Nanobody design against a gammaproteobacterial Rho-binding antiterminator

Target sequence, possibly a single domain of the protein: MSNILRCDLHDYLEIACLYQYQTTLVLSSGEQYSGVPKTTITKNRDGVKYEVLVVDCEGGQVKEIELLRLKSMHVETPHAKFTDVSFI

Starting nanobody (VHH) sequence: QVQLVESGGGLVQAGGSLRLSCAASGRTSSINAMGWFRQAPGKERDIVAAINGSSGRTYYADSVKGRFTISRDNAKNTVYLQMNSLKPEDTAVYYCNAWQYSGSTSRGEESWGQGTQVTVSS

Folding the sequences together gives this model.
């Protein structure tokens, strides 16, 4: 269970994907992405599994962001079930 | 591109069980996630359960945890919702949903079924 986001925080990501929320994501590096989370995918790097969030970003770019790099998510969609999540 | 057909809805007494099925057909090769939403009269459509085919991770709304189980048969491209200990507040139209993703440059696509009615009598 190393390198796995806490279950309650992962649930917020699942909700954002399921409802297709428009979001602003901030990474621990300070990088920022605006877009719609689509799904999570489990990937493998040298035998170690990790998860990425697939985001349909403004400008038509699709980004895969490692879940453990996320710092925060702000939901721009009005009347969403939540507006702000801190991952760290 | 993907067609979803729900089945298994009906009328059941409180405390009973139902099993919903959602069969996917068409361009099913890139289906990444499938799930169930429900909509009761006068309410918004809300998530019930979802399963991610890449990770195997499941998600359940708090109102159904411990009572409902989502599962997927990859060979049949079918997702199931086992609903136990049904309550009148579970009465709703249940919709199947699927999301496709085929690569980092693909935006993905979402598909919905037409819904199946579940009515739980007290």
């Amino acid at each position: 269970m190393s390198n796995i986001l806490r279950c309650d925080l992962h649930d917020y990501l699942e909700i954002a994907c399921l409802y297709q929320y428009q979001t602003t994501l901030v990474l621990s590096s300070g990088e920022q992405y605006s877009g719609v989370p689509k799904t999570t995918i489990t990937k493998n790097r040298d035998g170690v599994k990790y998860e990425v969030l697939v985001v349909d970003c403004e400008g038509g770019q699709v980004k895969e962001i490692e879940l453990l790099r996320l710092k925060s998510m702000h939901v721009e969609t009005p009347h969403a079930k939540f507006t702000d999540v801190s991952f760290i | 591109q993907v067609q979803l057909v729900e089945s298994g809805g009906g009328l059941v007494q409180a405390g009973g069980s139902l099993r919903l099925s959602c069969a996917a057909s068409g361009r099913t090769s890139s289906i990444n996630a499938m799930g169930w939403f429900r909509q009761a009269p006068g309410k918004e459509r809300d998530i019930v359960a979802a399963i991610n085919g890449s990770s195997g991770r499941t998600y359940y709304a708090d109102s159904v945890k411990g009572r409902f189980t989502i599962s997927r048969d990859n060979a049949k491209n079918t997702v199931y919702l086992q609903m136990n200990s049904l309550k009148p507040e579970d009465t709703a139209v249940y919709y199947c949903n699927a999301w496709q993703y085929s690569g980092s440059t693909s935006r993905g696509e979402e598909s919905w079924g037409q819904g199946t009615q579940v009515t739980v009598s007290s």

The site had a helical part, including target His10, Glu14, Ile15, Leu18 and Tyr19, and a strand part, including Lys38 through Thr42, Glu51, Val54, Asp56, Val62 and Glu64. The nanobody's framework lay against Leu18 and Tyr19, CDR1 and CDR3 met the strands, and CDR2 spanned both parts. Numbering is sequential along each chain and follows no antibody scheme.

All structures and binding outcomes here came from computation, not experiment. Each round mutated the template, meaning the best nanobody so far, and was compared with it.

Round 1 changed glycine 53 to phenylalanine in CDR2, where the glycine had no consistent contact with the target. Predicted affinity increased, and the variant became the template. Phe53 made no consistent contact either, so the contacts did not explain the gain.

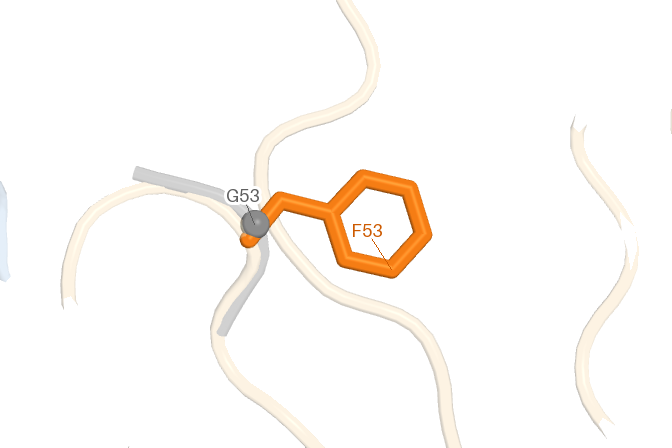
Glycine 53 to phenylalanine, with no target residue near enough to draw; close-ups show old side chains in gray, new ones in orange and target residues in blue. Here and below, any dashes link polar atoms that lie close in one sampled model; the text counts only contacts that most of the models share.

Round 2 changed serine 54 to lysine in CDR2. The serine rested against target Ile41 and hydrogen-bonded to the backbone of Thr42. The variant was a much poorer predicted binder and was dropped. It could not be placed reliably on the target. A long, charged side chain probably could not replace a small hydroxyl so close to the target's backbone.

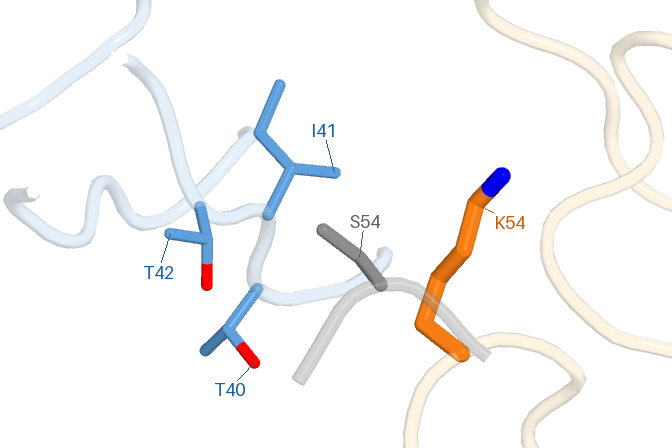
Serine 54 to lysine, with target Thr40, Ile41 and Thr42.

Round 3 changed serine 106 to asparagine, at a CDR3 position that only grazed target Val62. Predicted affinity decreased, and the template stayed. Asn106 brushed target Gln61 and Val62, and binder Asn52 gained a hydrogen bond to target Thr39. Neither change accounted for the loss.

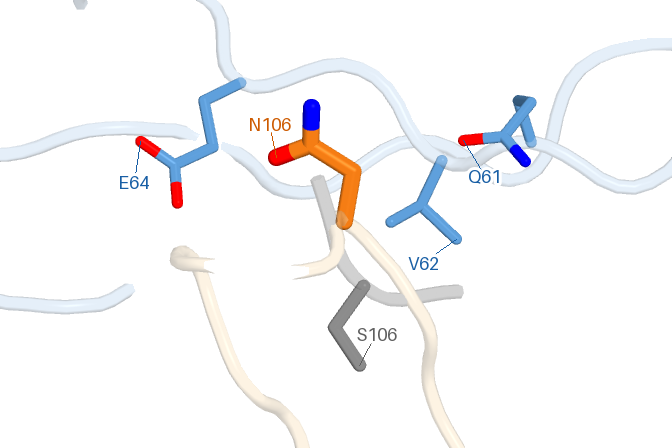
Serine 106 to asparagine, with target Gln61, Val62 and Glu64, and the old binder overlaid on the new pose.

Round 4 changed serine 54 to aspartate, again replacing the residue that met target Ile41 and the Thr42 backbone. This was predicted to weaken binding and was not kept. The model gave no trustworthy arrangement of the complex. Aspartate is short, but it is charged and cannot donate a side-chain hydrogen bond, which suggested that length was not the only constraint here.

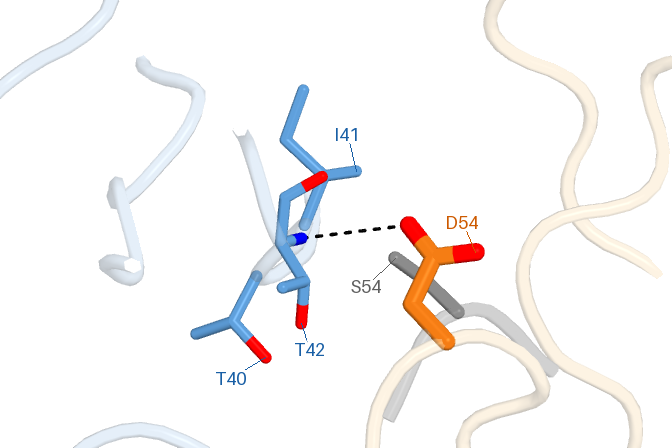
Serine 54 to aspartate, with target Thr40, Ile41 and Thr42.

Round 5 combined serine 55 to asparagine in CDR2 with serine 106 to glycine. Ser55 had lightly touched target Thr42 and Glu51, and Ser106 target Val62. The pair gave a predicted loss and was discarded. Both new residues remained marginal to the interface. Binder Glu110 gained a hydrogen bond to target Gln20, but binder Asn32 lost its bonds to target Thr39 and the Thr40 backbone. That may have been the cost, though it could not be assigned to either mutation.

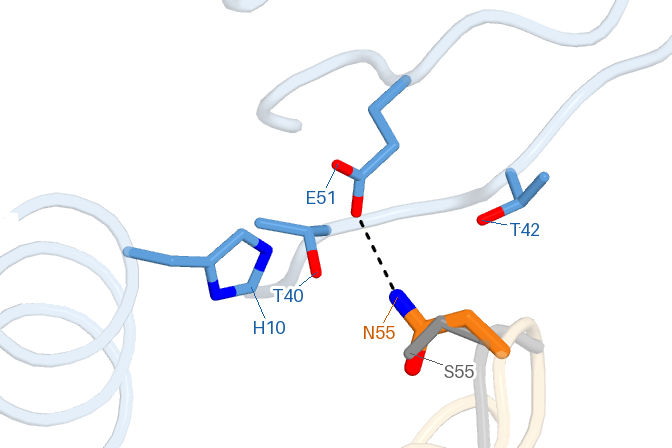
Serine 55 to asparagine, with target His10, Thr40, Thr42 and Glu51.

Round 6 combined alanine 33 to threonine in CDR1 with serine 55 to threonine. Ala33 had only skimmed target Thr39, and Ser55 target Thr42 and Glu51. The variant was a better predicted binder and became the template. Thr33 hydrogen-bonded to target Thr39, while Thr55 settled against target Thr40 and Ile41. Threonine offers both a hydroxyl and a methyl in little space, which plausibly suited this partly polar strand. The two contributions were not separated.

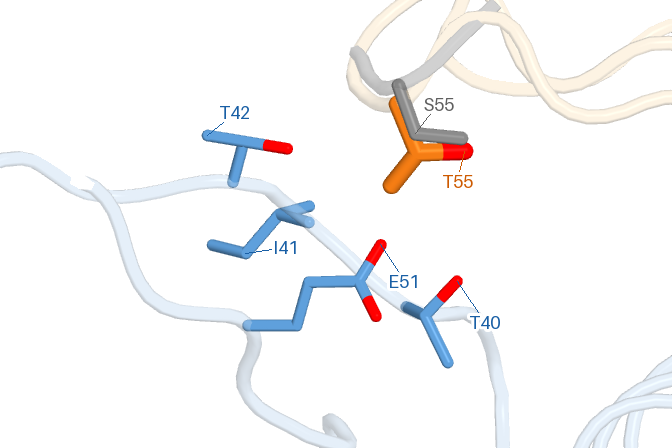
Serine 55 to threonine, with target Thr40, Ile41, Thr42 and Glu51.

Round 7 changed tyrosine 59 to valine in CDR2 and tryptophan 99 to valine in CDR3. Tyr59 had lain against target Asp11, Ile15 and Leu18, and Trp99 against target Lys38 and Thr39. Predicted affinity increased greatly, and both mutations entered the template. Val59 nestled against target Glu14, Ile15 and Leu18, while Val99 kept only faint contact with the tryptophan's partners. New packing appeared between binder Asn32 and target Thr39, binder Arg107 and target Val62, and binder Glu110 and target Gln20. Removing bulk may have let the surfaces sit closer, although neither valine was tested alone.

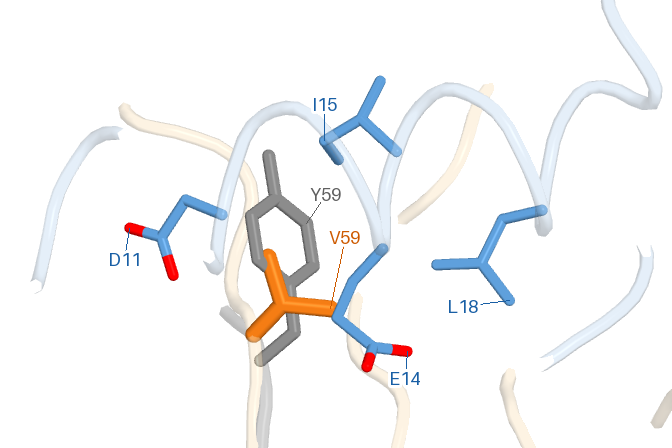
Tyrosine 59 to valine, with target Asp11, Glu14, Ile15 and Leu18.

Round 8 changed asparagine 32 to lysine in CDR1 and valine 59 to tyrosine. Asn32 lay against target Thr39 and hydrogen-bonded to it and to the Thr40 backbone, while Val59 met target Glu14, Ile15 and Leu18. The result was a large predicted loss, leaving the template unchanged. No dependable complex emerged. Tyrosine had been accommodated in earlier templates, so losing the asparagine's bonds was a reasonable suspect, but both mutations could have contributed.

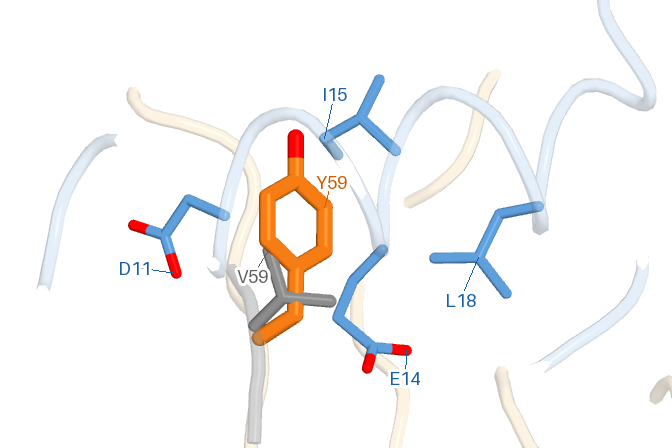
Valine 59 to tyrosine, with target Asp11, Glu14, Ile15 and Leu18, and the variant overlaid on the earlier pose.

Round 9 retried serine 54 to lysine on the current template, where the serine touched target Ile41 and bonded to Thr42 through both side chain and backbone. Predicted affinity fell sharply, and the serine stayed. The binding position was again uncertain, suggesting that the intervening mutations had made no room for lysine.

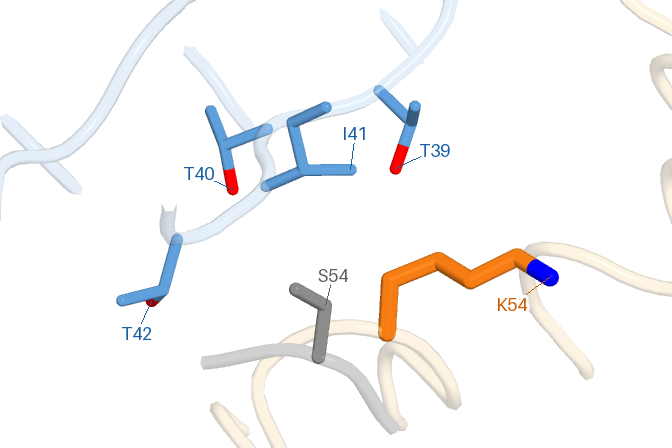
Serine 54 to lysine, with target Thr39, Thr40, Ile41 and Thr42.

Round 10 paired asparagine 32 to lysine with glycine 108 to valine in CDR3. Asn32 bonded to target Thr39 and Thr40, and Gly108 just reached target Lys38. The pair was predicted to weaken binding greatly and was dropped. Lys32 lay against target Thr39 and Ile41 without the former hydrogen bonds, and Val108 met target Lys38 and Val62. Contact with target Glu14 shifted from binder Val59 to Asn52, and binder Arg107 lost its salt bridge to target Asp56 and its bond to the Gly60 backbone. The added packing apparently did not make up for these polar contacts.

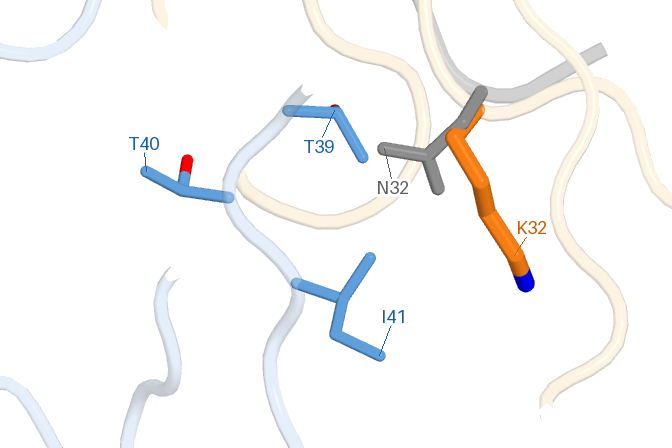
Asparagine 32 to lysine, with target Thr39, Thr40 and Ile41.

Round 11 combined serine 54 to phenylalanine with tyrosine 101 to isoleucine in CDR3. Ser54 held target Ile41 and Thr42. Tyr101 lay across target Thr39, Ile41, Val54 and Glu64, and hydrogen-bonded to Glu64. This was a far poorer predicted binder and was set aside. Its placement was unreliable. Both mutations removed a hydrogen-bonding hydroxyl and changed the side chain's shape, so either could have been responsible.

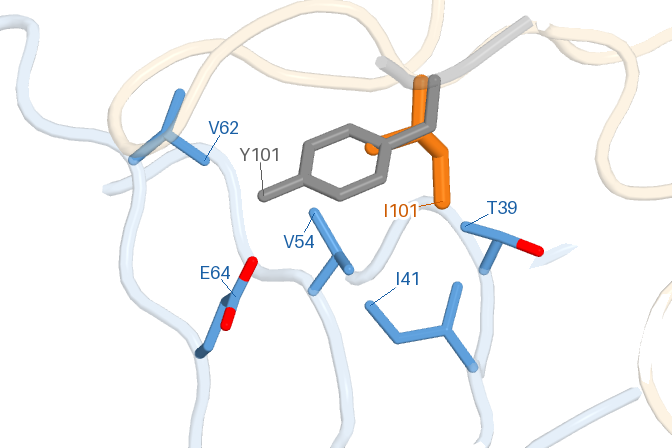
Tyrosine 101 to isoleucine, with target Thr39, Ile41, Val54, Val62 and Glu64, and the variant overlaid on the earlier pose.

Round 12 changed tyrosine 101 to proline and glutamate 110 to aspartate, both in CDR3. Tyr101 spanned the target strands from Thr39 to Glu64, and Glu110 leaned on target Gln20. Predicted affinity decreased steeply, and neither mutation was kept. Asp110 hydrogen-bonded to Gln20, but Pro101 retained only Thr39. Binder Arg107 lost its Gly60 backbone bond and Val62 contact, and target Glu14 again traded binder Val59 for Asn52. Proline's short reach and rigid backbone offered a likely explanation, though its effect was not isolated.

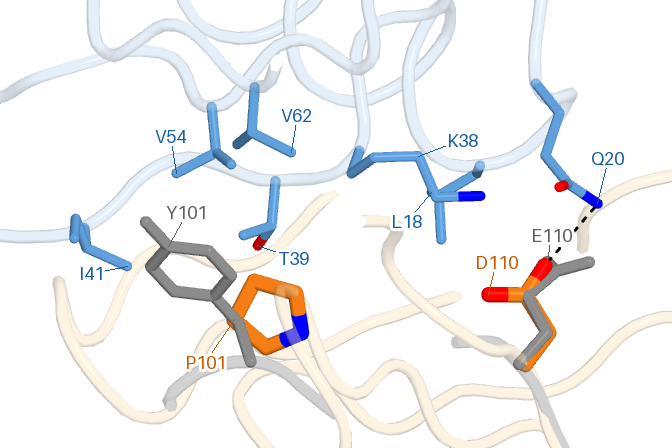
Tyrosine 101 to proline and glutamate 110 to aspartate, with target Leu18, Gln20, Lys38, Thr39, Ile41, Val54 and Val62.

Round 13 changed asparagine 32 to aspartate and serine 54 to aspartate. Between them, the old residues bonded to target Thr39 and the backbone of Thr40 and Thr42. A large predicted loss followed, and the template stood. The model could not settle on a complex. Asp54 had already been unfavorable alone, and a second charge against this uncharged stretch may have added to the penalty.

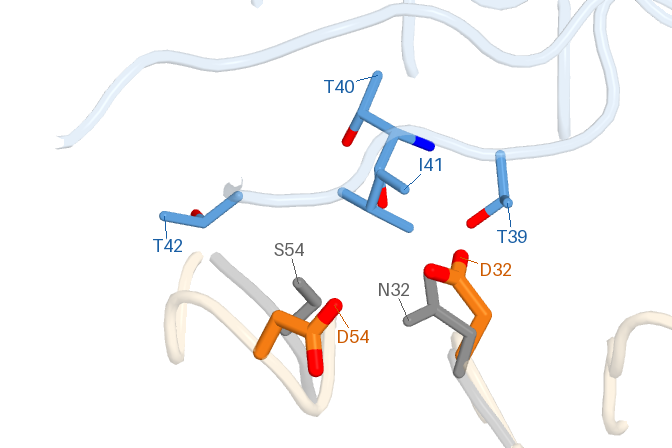
Asparagine 32 to aspartate and serine 54 to aspartate, with target Thr39 through Thr42, and the variant overlaid on the earlier pose.

Round 14 changed glycine 108 to tryptophan, where the glycine had made only glancing contact with target Lys38. Predicted affinity was essentially unchanged, so the template was retained. Trp108 covered target Lys38, Thr39, Ile41 and Val54, and binder Glu110 gained a hydrogen bond to target Gln20. However, binder Thr55 and Tyr101 lost their packing with Ile41, as did binder Asn32 with Thr39. The large ring seemed to trade existing contacts for its own.

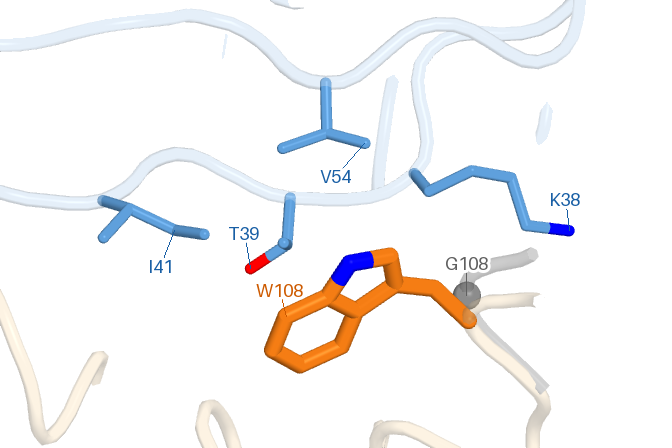
Glycine 108 to tryptophan, with target Lys38, Thr39, Ile41 and Val54.

Round 15 paired tyrosine 101 to phenylalanine with serine 106 to arginine. Tyr101 touched target Thr39, Ile41 and Val54 and bonded to Glu64, while Ser106 grazed target Val62. The variant was a much poorer predicted binder and was not carried forward. Phe101 kept only Val54, and Arg106 remained peripheral. Hydrogen bonds from binder Asp46 to target Tyr19 and from binder Arg107 to the target's Gly60 backbone also disappeared. The tyrosine hydroxyl may have held the ring in place, but replacing Ser106 had also cost predicted affinity on its own in round 3.

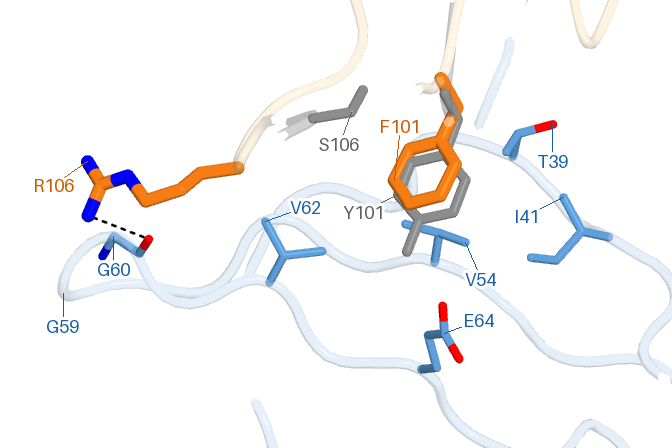
Tyrosine 101 to phenylalanine and serine 106 to arginine, with target Thr39, Ile41, Val54, Gly59, Gly60, Val62 and Glu64.

Round 16 changed asparagine 52 to aspartate in CDR2. The asparagine hydrogen-bonded to both the side chain and the backbone of target Thr40. This was predicted to weaken binding severely and was rejected. No reliable binding position was found. Since the two residues are nearly the same shape, the likely causes were the lost amide donor and a negative charge near target Glu14.

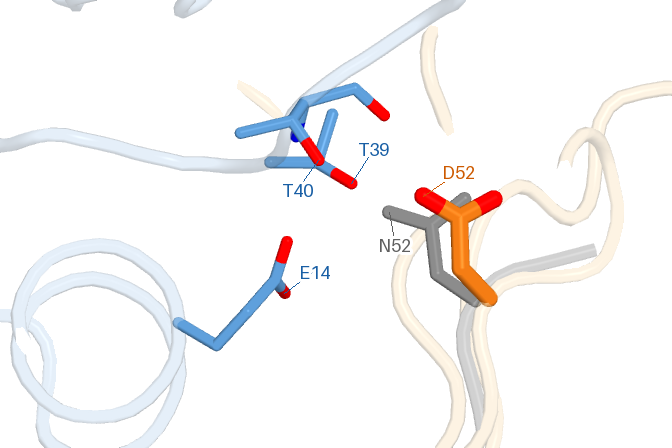
Asparagine 52 to aspartate, with target Glu14, Thr39 and Thr40, and the variant overlaid on the earlier pose.

The best design overall was the template from round 7, a far better predicted binder than the start, with a confidently modelled interface. It carried alanine 33 to threonine, glycine 53 to phenylalanine, serine 55 to threonine, tyrosine 59 to valine and tryptophan 99 to valine.

Final sequence: QVQLVESGGGLVQAGGSLRLSCAASGRTSSINTMGWFRQAPGKERDIVAAINFSTGRTVYADSVKGRFTISRDNAKNTVYLQMNSLKPEDTAVYYCNAVQYSGSTSRGEESWGQGTQVTVSS

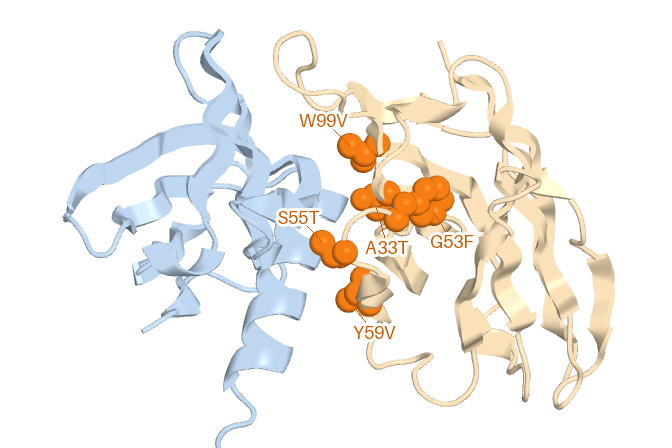
The final complex, with the target in pale blue, the binder in pale orange and side chains that differ from the start as orange spheres.

Along the target strand from Thr39 to Thr42, the predictions favored small, neutral hydrogen-bonding side chains: binder Asn32, Thr33, Asn52 and Ser54, with Thr55 adding packing. The evidence was clearest at 52 and 54, which were tested singly. Across target Ile41, Val54 and Glu64, they favored binder Tyr101 with both ring and hydroxyl, although it was only ever replaced alongside another mutation.

The target's helical patch around Ile15, Leu18 and Tyr19 was met by hydrophobic binder residues Phe37, Ile47, Ala50 and Val59. Compact valines at 59 and 99 were favored as a pair, and Phe53 was favored for reasons the contacts left open. Salt bridges joined binder Asp46, Arg57 and Arg107 to target Lys81, Glu51 and Asp56, respectively, though none was mutated. The predictions argued against charge at binder positions 32, 52 and 54 and against replacing Tyr101 or Ser106, and they showed no benefit from extra bulk at 108.